Substitutions in a nanobody against a Flavobacteriaceae DUF2007 protein

The target was a DUF2007 domain-containing protein from Flavobacteriaceae.

Target sequence: MDEYTRVFTGSSILVNRLCYLLEQANIPFHVKNEKESGRLAGFGTTGDAVELHIFNTDIEQSKEIIENFKKEIEK

Starting nanobody, numbered sequentially rather than by an antibody scheme: QLQLVESGGGLVQAGGSLRLSCTASGFVFEMGWFRQGPGKEREFVASIRWASGTTYYADSVKGRFTISRDNAKNTLYLQMNSLKSEDTAVYYCAARQSYYPKGSYDENYYPYWGKGTRVTVSS

This is the structural model for those sequences.
Amino acid sequence: MDEYTRVFTGSSILVNRLCYLLEQANIPFHVKNEKESGRLAGFGTTGDAVELHIFNTDIEQSKEIIENFKKEIEK
Amino acid sequence: QLQLVESGGGLVQAGGSLRLSCTASGFVFEMGWFRQGPGKEREFVASIRWASGTTYYADSVKGRFTISRDNAKNTLYLQMNSLKSEDTAVYYCAARQSYYPKGSYDENYYPYWGKGTRVTVSS
Repeated sequence: MDEYTRVFTGSSILVNRLCYLLEQANIPFHVKNEKESGRLAGFGTTGDAVELHIFNTDIEQSKEIIENFKKEIEK
Repeated sequence: QLQLVESGGGLVQAGGSLRLSCTASGFVFEMGWFRQGPGKEREFVASIRWASGTTYYADSVKGRFTISRDNAKNTLYLQMNSLKSEDTAVYYCAARQSYYPKGSYDENYYPYWGKGTRVTVSS
């Protein structure tokens, strides 16, 4: 039974930017490489296999940060 | 798996300088240096947050050592100045991909390690 949920997948640069925002909010996180997790991304993009995971109990606290980040990188 | 490869160790005279490098094969949140002297336990030296560049130093090296990184090369550096005989040790590069607010600089919080590079400071 998983205690955390994958909330973002992307390049090392993008994940590090989101990690910085989460650290500033004092929200713990765990990062996995798709290759290390034994899961292969179906997208096939180099460098976009970095997964950011948040504890389930922190999902609501982190929700706005993550959604705002996603909007920022779409622009 | 994330791999870390150190280089730059060697023999240097007391008062001298040496620069260590460590290249990571993938994503890192924080990288740092630990060292283990002869007959001693491994101890924290310095670390750096990869994105922000925020640095932390052990008291024994403050003002003498400077940690830095090159994001483009995914490479960590340790500039060691004013070296003393007590700095003689195997220096290990370490990394973590996770953040825990109550984390410490205890080696148990770093799951990834290089094989080490030896620094010998002669008197």

All structures and binding effects here are computed predictions, and experiments might show something different.

The first design, Phe27Met in the binder's CDR1 loop, was predicted to be deleterious. In the parent, the phenyl ring lay against target Ser12, Val15, Asn16, Val31 and Val50. With methionine the complex could not be modelled reliably, but a flexible chain may be a poor replacement for a broad, rigid ring. Phe27 was kept.

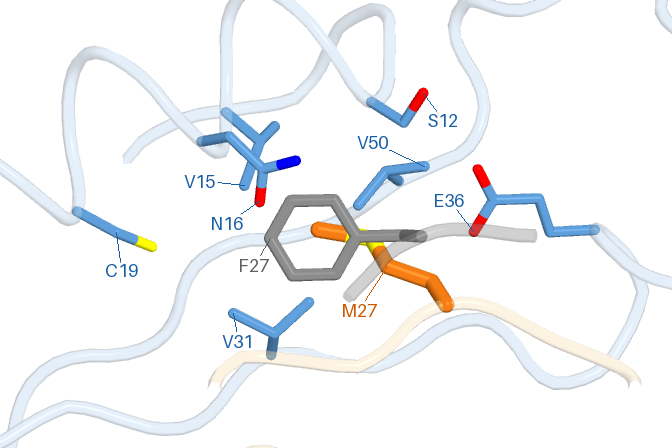
Phe27Met, with the old side chain in gray, the new in orange, and target residues including Ser12, Asn16, Val31 and Val50 in blue. Dashes in these pictures mark polar contacts in a single prediction; the description keeps to bonds found in a majority of the models.

Trp50Ser, in CDR2, was expected to enhance affinity greatly. The bulky tryptophan had only grazed target Asn16, whereas serine hydrogen-bonded to it. Elsewhere, binder Ala51 reached target Tyr20, binder Ser52 bonded to target Glu23, and the backbone of binder Phe27 bonded to target Asn33. Phe27 lost target Val15, and binder Val28 lost its backbone bond to Asn16. The small polar residue probably let the loops settle better against the target helix. This design became the parent.

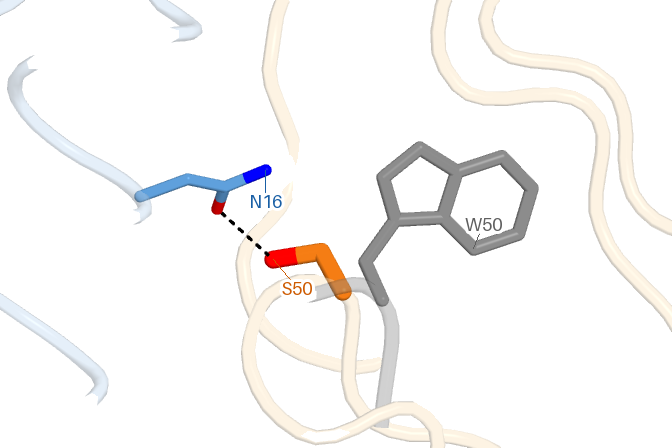
Trp50Ser beside target Asn16.

In CDR3, Tyr99Lys was predicted to be strongly deleterious. Tyrosine had rested against target Glu23, Asn26, Ile27 and Phe29, with hydrogen bonds to Asn26 and the Glu23 backbone, while its own backbone paired with that of Phe29. No dependable binding geometry emerged for lysine, whose slender, charged chain presumably could not cover this surface as a ring did.

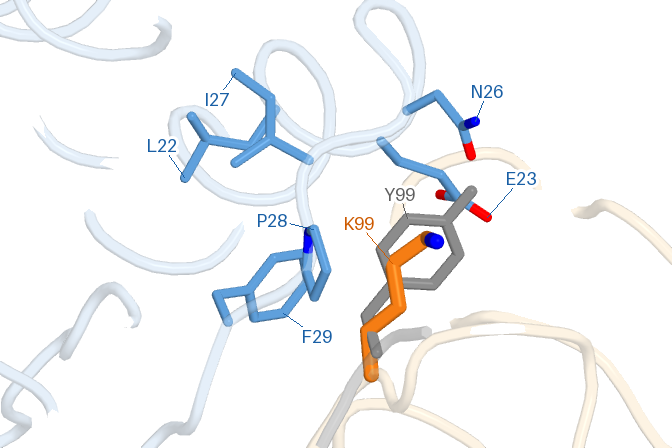
Tyr99Lys among target residues including Glu23, Asn26, Ile27 and Phe29.

Reduced affinity was expected from Ser52Ile in CDR2. Isoleucine kept serine's contact with target Tyr20 and also touched Glu23 and Gln24, but it had no hydroxyl to bond with Glu23. Binder Ala51 also lost contact with target Asn16. The extra nonpolar bulk apparently did not repay these losses.

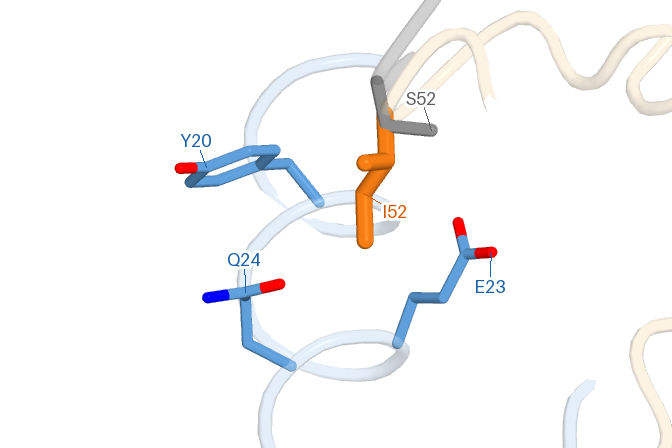
Ser52Ile with target Tyr20, Glu23 and Gln24.

The Phe27Lys design was expected to reduce affinity sharply. The parent's ring covered target Ser12, Asn16, Val31 and Val50, while the placement of the lysine variant was uncertain. Burying a charge beside two valines would likely be costly, since lysine must shed water to sit there.

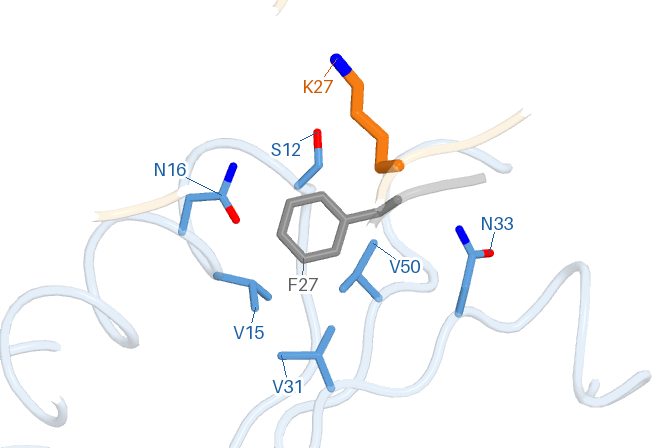
Phe27Lys near target residues including Ser12, Asn16, Val31 and Val50.

Ser50Pro was predicted to be highly deleterious. It removed the hydroxyl that bonded to target Asn16 and gave no trustworthy model of the complex. Proline cannot donate a hydrogen bond and restricts the backbone, so small size alone did not seem sufficient here.

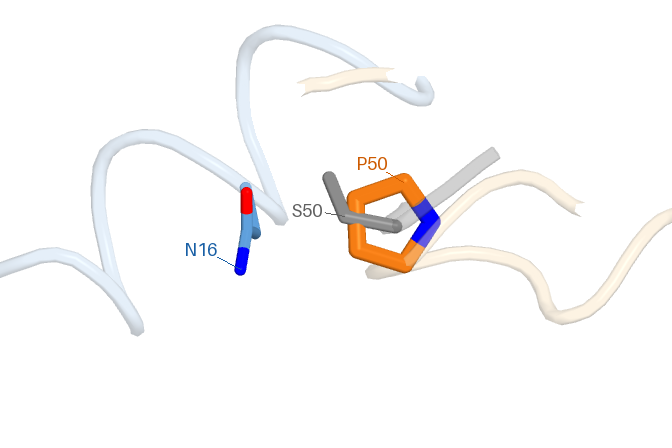
Ser50Pro next to target Asn16.

For Tyr100His in CDR3, the prediction was a large reduction in affinity. Both rings touched target Phe55, and the design even added contacts from binder Phe27 to target Val15 and from binder Phe29 to target Glu23. The contacts did not explain this result, and tyrosine stayed.

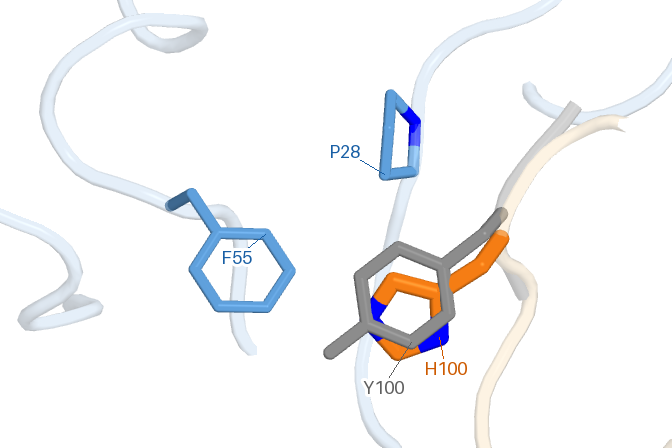
Tyr100His with target Pro28 and Phe55.

Tyr99Ile was expected to reduce affinity severely. The modelled complex was too uncertain to show what became of tyrosine's contacts along target Glu23, Asn26, Ile27 and Phe29. Together with the lysine result, this suggested that the site needed tyrosine's flat shape and reach, which a short, branched hydrocarbon could not supply.

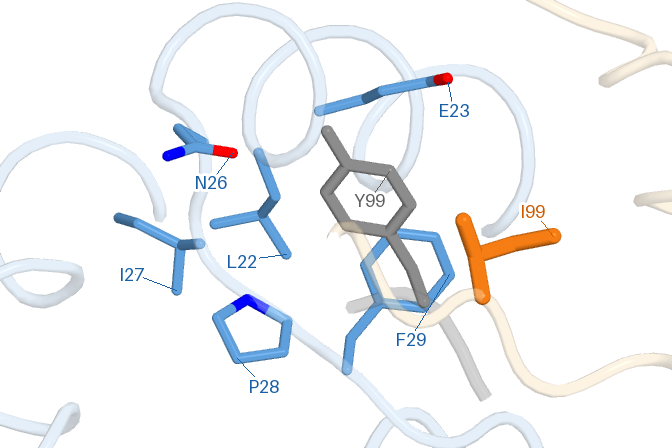
Tyr99Ile among target residues including Glu23, Asn26, Ile27 and Phe29.

A deleterious effect was predicted for Ser52Lys. Lysine stayed against target Tyr20 but hydrogen-bonded to Gln24 instead of Glu23, forming no salt bridge with that nearby acid. As with isoleucine, binder Ala51 lost target Asn16. Both larger residues may have disturbed the close fit of CDR2, and Ser52 was retained.

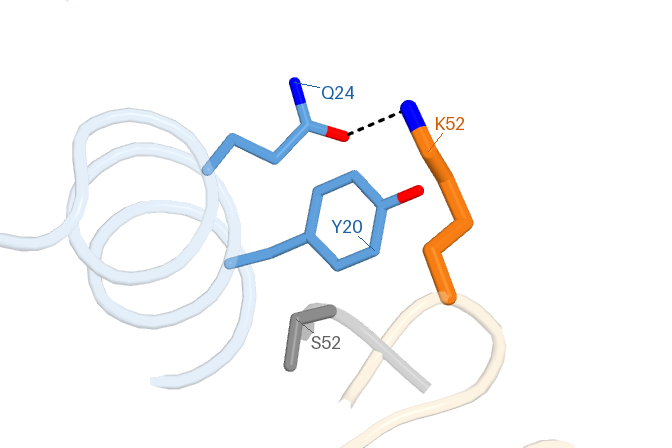
Ser52Lys with target Tyr20 and Gln24, the old binder superimposed on the new pose.

Ala51Ser, also in CDR2, was predicted to be beneficial. Alanine had touched target Asn16, Cys19 and Tyr20; serine kept the latter two and hydrogen-bonded to Glu23. Binder Phe29 also gained contact with Glu23, although binder Ser52 lost its bond to that residue and binder Tyr99 lost its bond and packing with target Asn26. A hydroxyl that reached the carboxylate with little added bulk plausibly outweighed these losses. The substitution was carried forward alongside Trp50Ser.

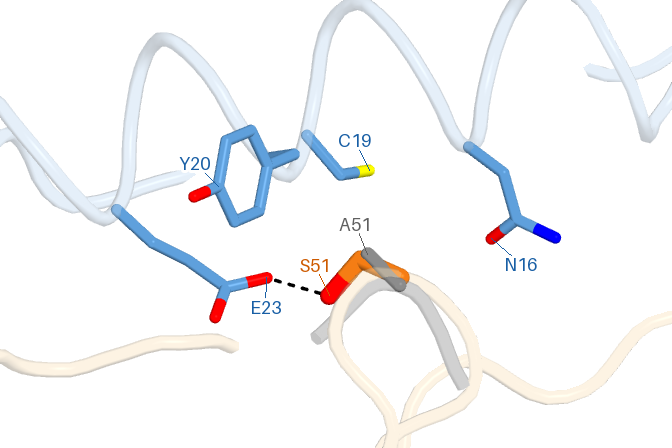
Ala51Ser with target Asn16, Cys19, Tyr20 and Glu23.

The reversion Ser50Trp was expected to reduce affinity greatly relative to this new parent. The serine's hydrogen bond to target Asn16 gave way to a glancing contact. Some starting contacts returned, but binder Ser51 came away from target Cys19 and Tyr20, and binder Phe27 lost its backbone bond to target Asn33. This supported the idea that position 50 influenced how both loops sat.

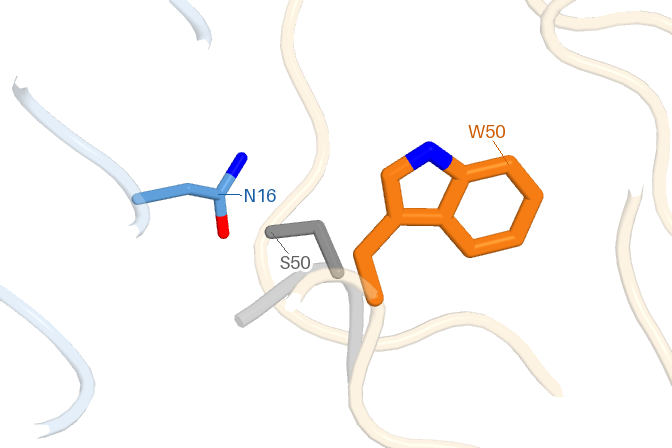
Ser50Trp beside target Asn16.

Ser98Gly, in CDR3, was predicted to be deleterious. Serine had hydrogen-bonded to His30 on a target strand, whereas glycine only brushed target Phe29 and His30. The backbone of binder Gln97 gained a bond to His30, and binder Tyr99 regained target Asn26, but these apparently could not offset the missing hydroxyl or a more flexible loop.

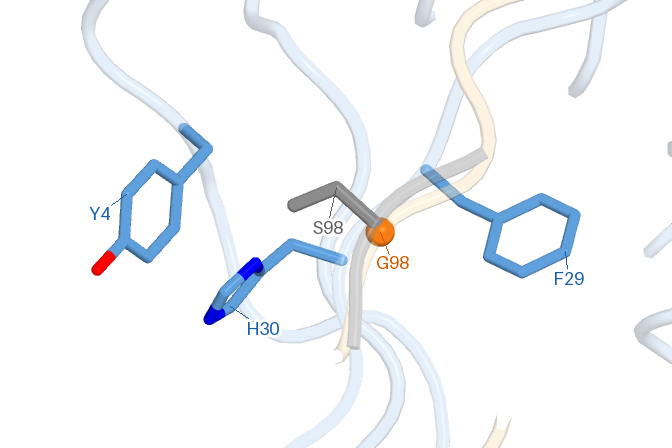
Ser98Gly with target Tyr4, Phe29 and His30.

The prediction for Phe27Tyr was neutral. Tyrosine preserved the contacts with target Ser12, Asn16, Val31 and Val50 and the backbone bond to Asn33, while adding a hydrogen bond to Asn16. The shared ring seemed to be what mattered, and the new bond may merely have replaced one to water. The parent kept phenylalanine.

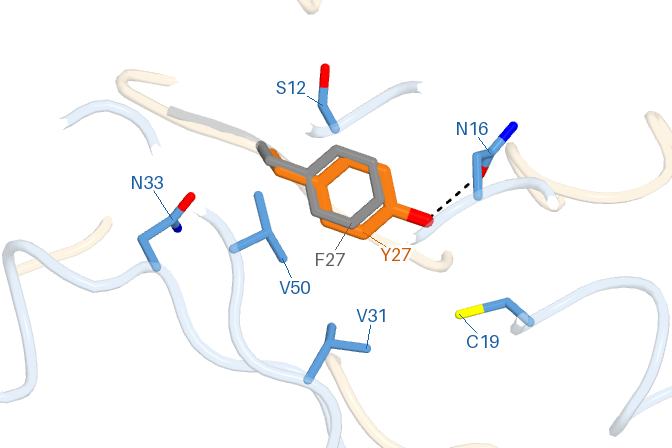
Phe27Tyr near target residues including Ser12, Asn16, Val31 and Val50.

With Phe27Thr, affinity was expected to fall steeply. Threonine touched target Val31, Lys32 and Val50 but lost Ser12 and Asn16 on the helix, along with the backbone bond to Asn33. Binder Phe29 also lost target Cys19, and binder Ser50 no longer bonded to Asn16. The side chain appeared too short to span helix and strands.

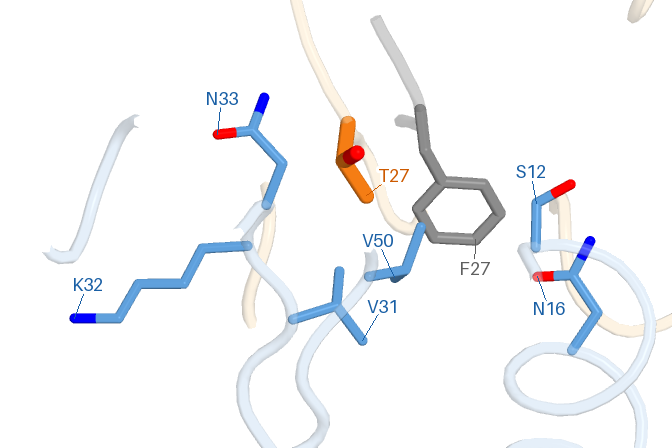
Phe27Thr with target Ser12, Asn16, Val31, Lys32, Asn33 and Val50.

The CDR3 substitution Pro101Gln was predicted to be deleterious. Like proline, glutamine lay against Asn26 and Pro28 in a target loop, and it added a hydrogen bond to the Asn26 backbone. Binder Tyr99 also bonded to Asn26, and the backbones of binder Ser50 and Ser51 to target Asn16. These gains left the outcome unexplained, though proline's rigidity may have helped hold the loop in shape.

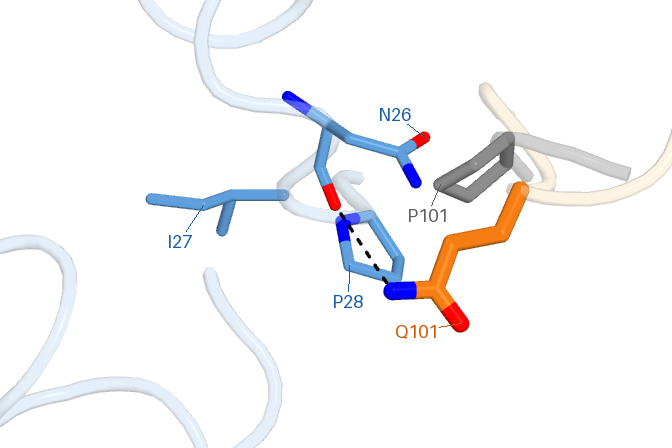
Pro101Gln with target Asn26, Ile27 and Pro28.

A strongly deleterious effect was predicted for Phe27Glu. No reliable arrangement of the complex was found, so the new contacts were unknown. As with lysine, a charged group probably suited the partly nonpolar patch around target Val31 and Val50 much less than the ring had.

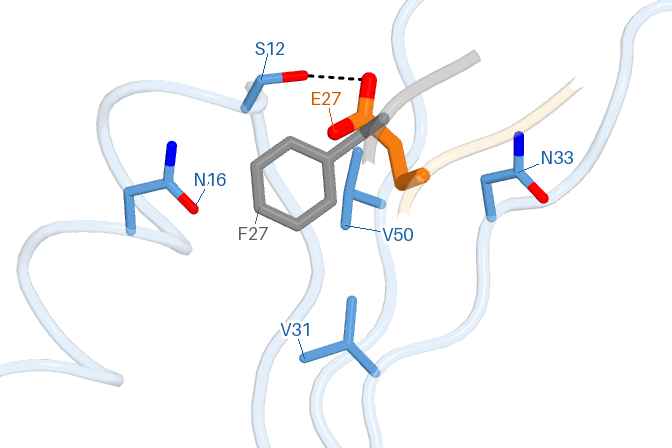
Phe27Glu with target Ser12, Asn16, Val31, Asn33 and Val50.

Ser98Thr was expected to enhance affinity. Threonine preserved the hydrogen bond to target His30 and also reached target Phe55, which binder Tyr100 ceased to touch. Its extra methyl group likely supplied nonpolar contact while leaving the hydroxyl in place. This design became the parent.

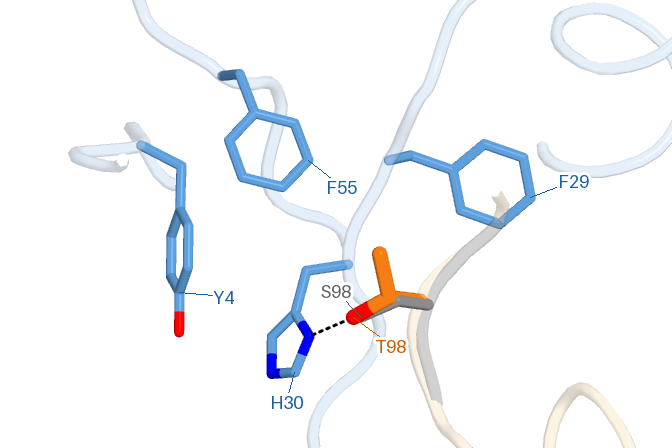
Ser98Thr with target Tyr4, Phe29, His30 and Phe55.

At the same position, Thr98Asn was predicted to be highly deleterious. Asparagine still bonded to target His30 and leaned against it, but gave up target Phe55, which returned to binder Tyr100. A bond to His30 was evidently not enough, and threonine's compact, branched shape may have fitted the strand surface better.

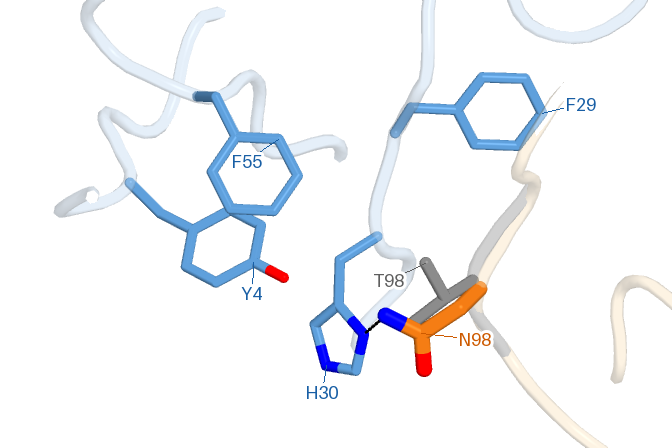
Thr98Asn with target Tyr4, Phe29, His30 and Phe55.

Ser51His was expected to reduce affinity. Histidine kept the bond to target Glu23 and the contacts with Cys19 and Tyr20, and added Asn16. However, binder Phe29 lost both Cys19 and Glu23, suggesting that the larger ring was accommodated at a neighbor's expense. Ser51 was retained.

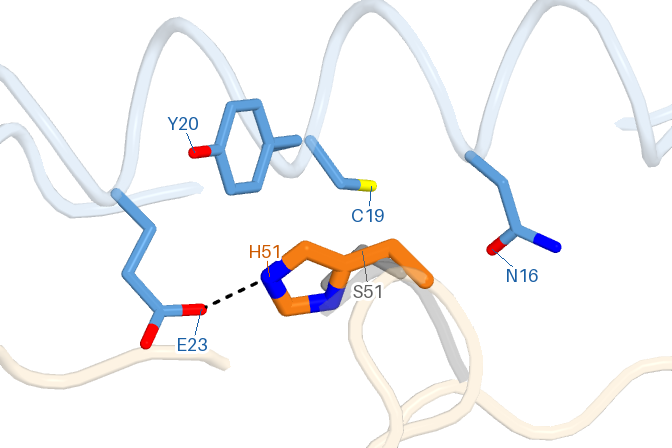
Ser51His with target Asn16, Cys19, Tyr20 and Glu23.

The best design overall combined Trp50Ser, Ala51Ser and Ser98Thr, and was expected to have greatly enhanced affinity compared with the starting nanobody.

Final sequence: QLQLVESGGGLVQAGGSLRLSCTASGFVFEMGWFRQGPGKEREFVASIRSSSGTTYYADSVKGRFTISRDNAKNTLYLQMNSLKSEDTAVYYCAARQTYYPKGSYDENYYPYWGKGTRVTVSS

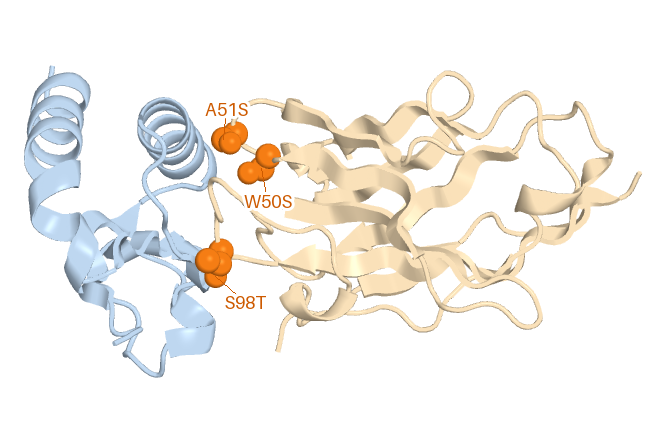
The whole final complex, with the target in pale blue, the binder in pale orange, and side chains that differ from the start as orange spheres.

Against this target, the predictions favored aromatic anchors combined with small hydroxyl-bearing residues. Binder position 27 needed phenylalanine or tyrosine to span target Ser12, Asn16, Val31 and Val50, and position 99 preferred tyrosine along target Glu23 to Phe29. Facing the target helix, serines at binder positions 50, 51 and 52 fared best, bonding to Asn16 and Glu23 and fitting against Cys19 and Tyr20. In CDR3, the predictions favored Thr98, which engaged target His30 and Phe55, and the retention of Tyr100 and Pro101. The final model also included binder Phe29 against target Cys19, Glu23 and Phe29, a salt bridge from binder Arg49 to Glu23, and backbone pairing of binder Gln97 with target Val31, though these positions were never varied.

The predictions disfavored charged or nonaromatic replacements for the anchors, tryptophan or proline at position 50, bulkier residues at 51 and 52, and glycine or asparagine at 98. Additional contacts alone did not ensure higher predicted affinity, and the favored substitutions all placed a compact side chain within reach of a polar partner on the target.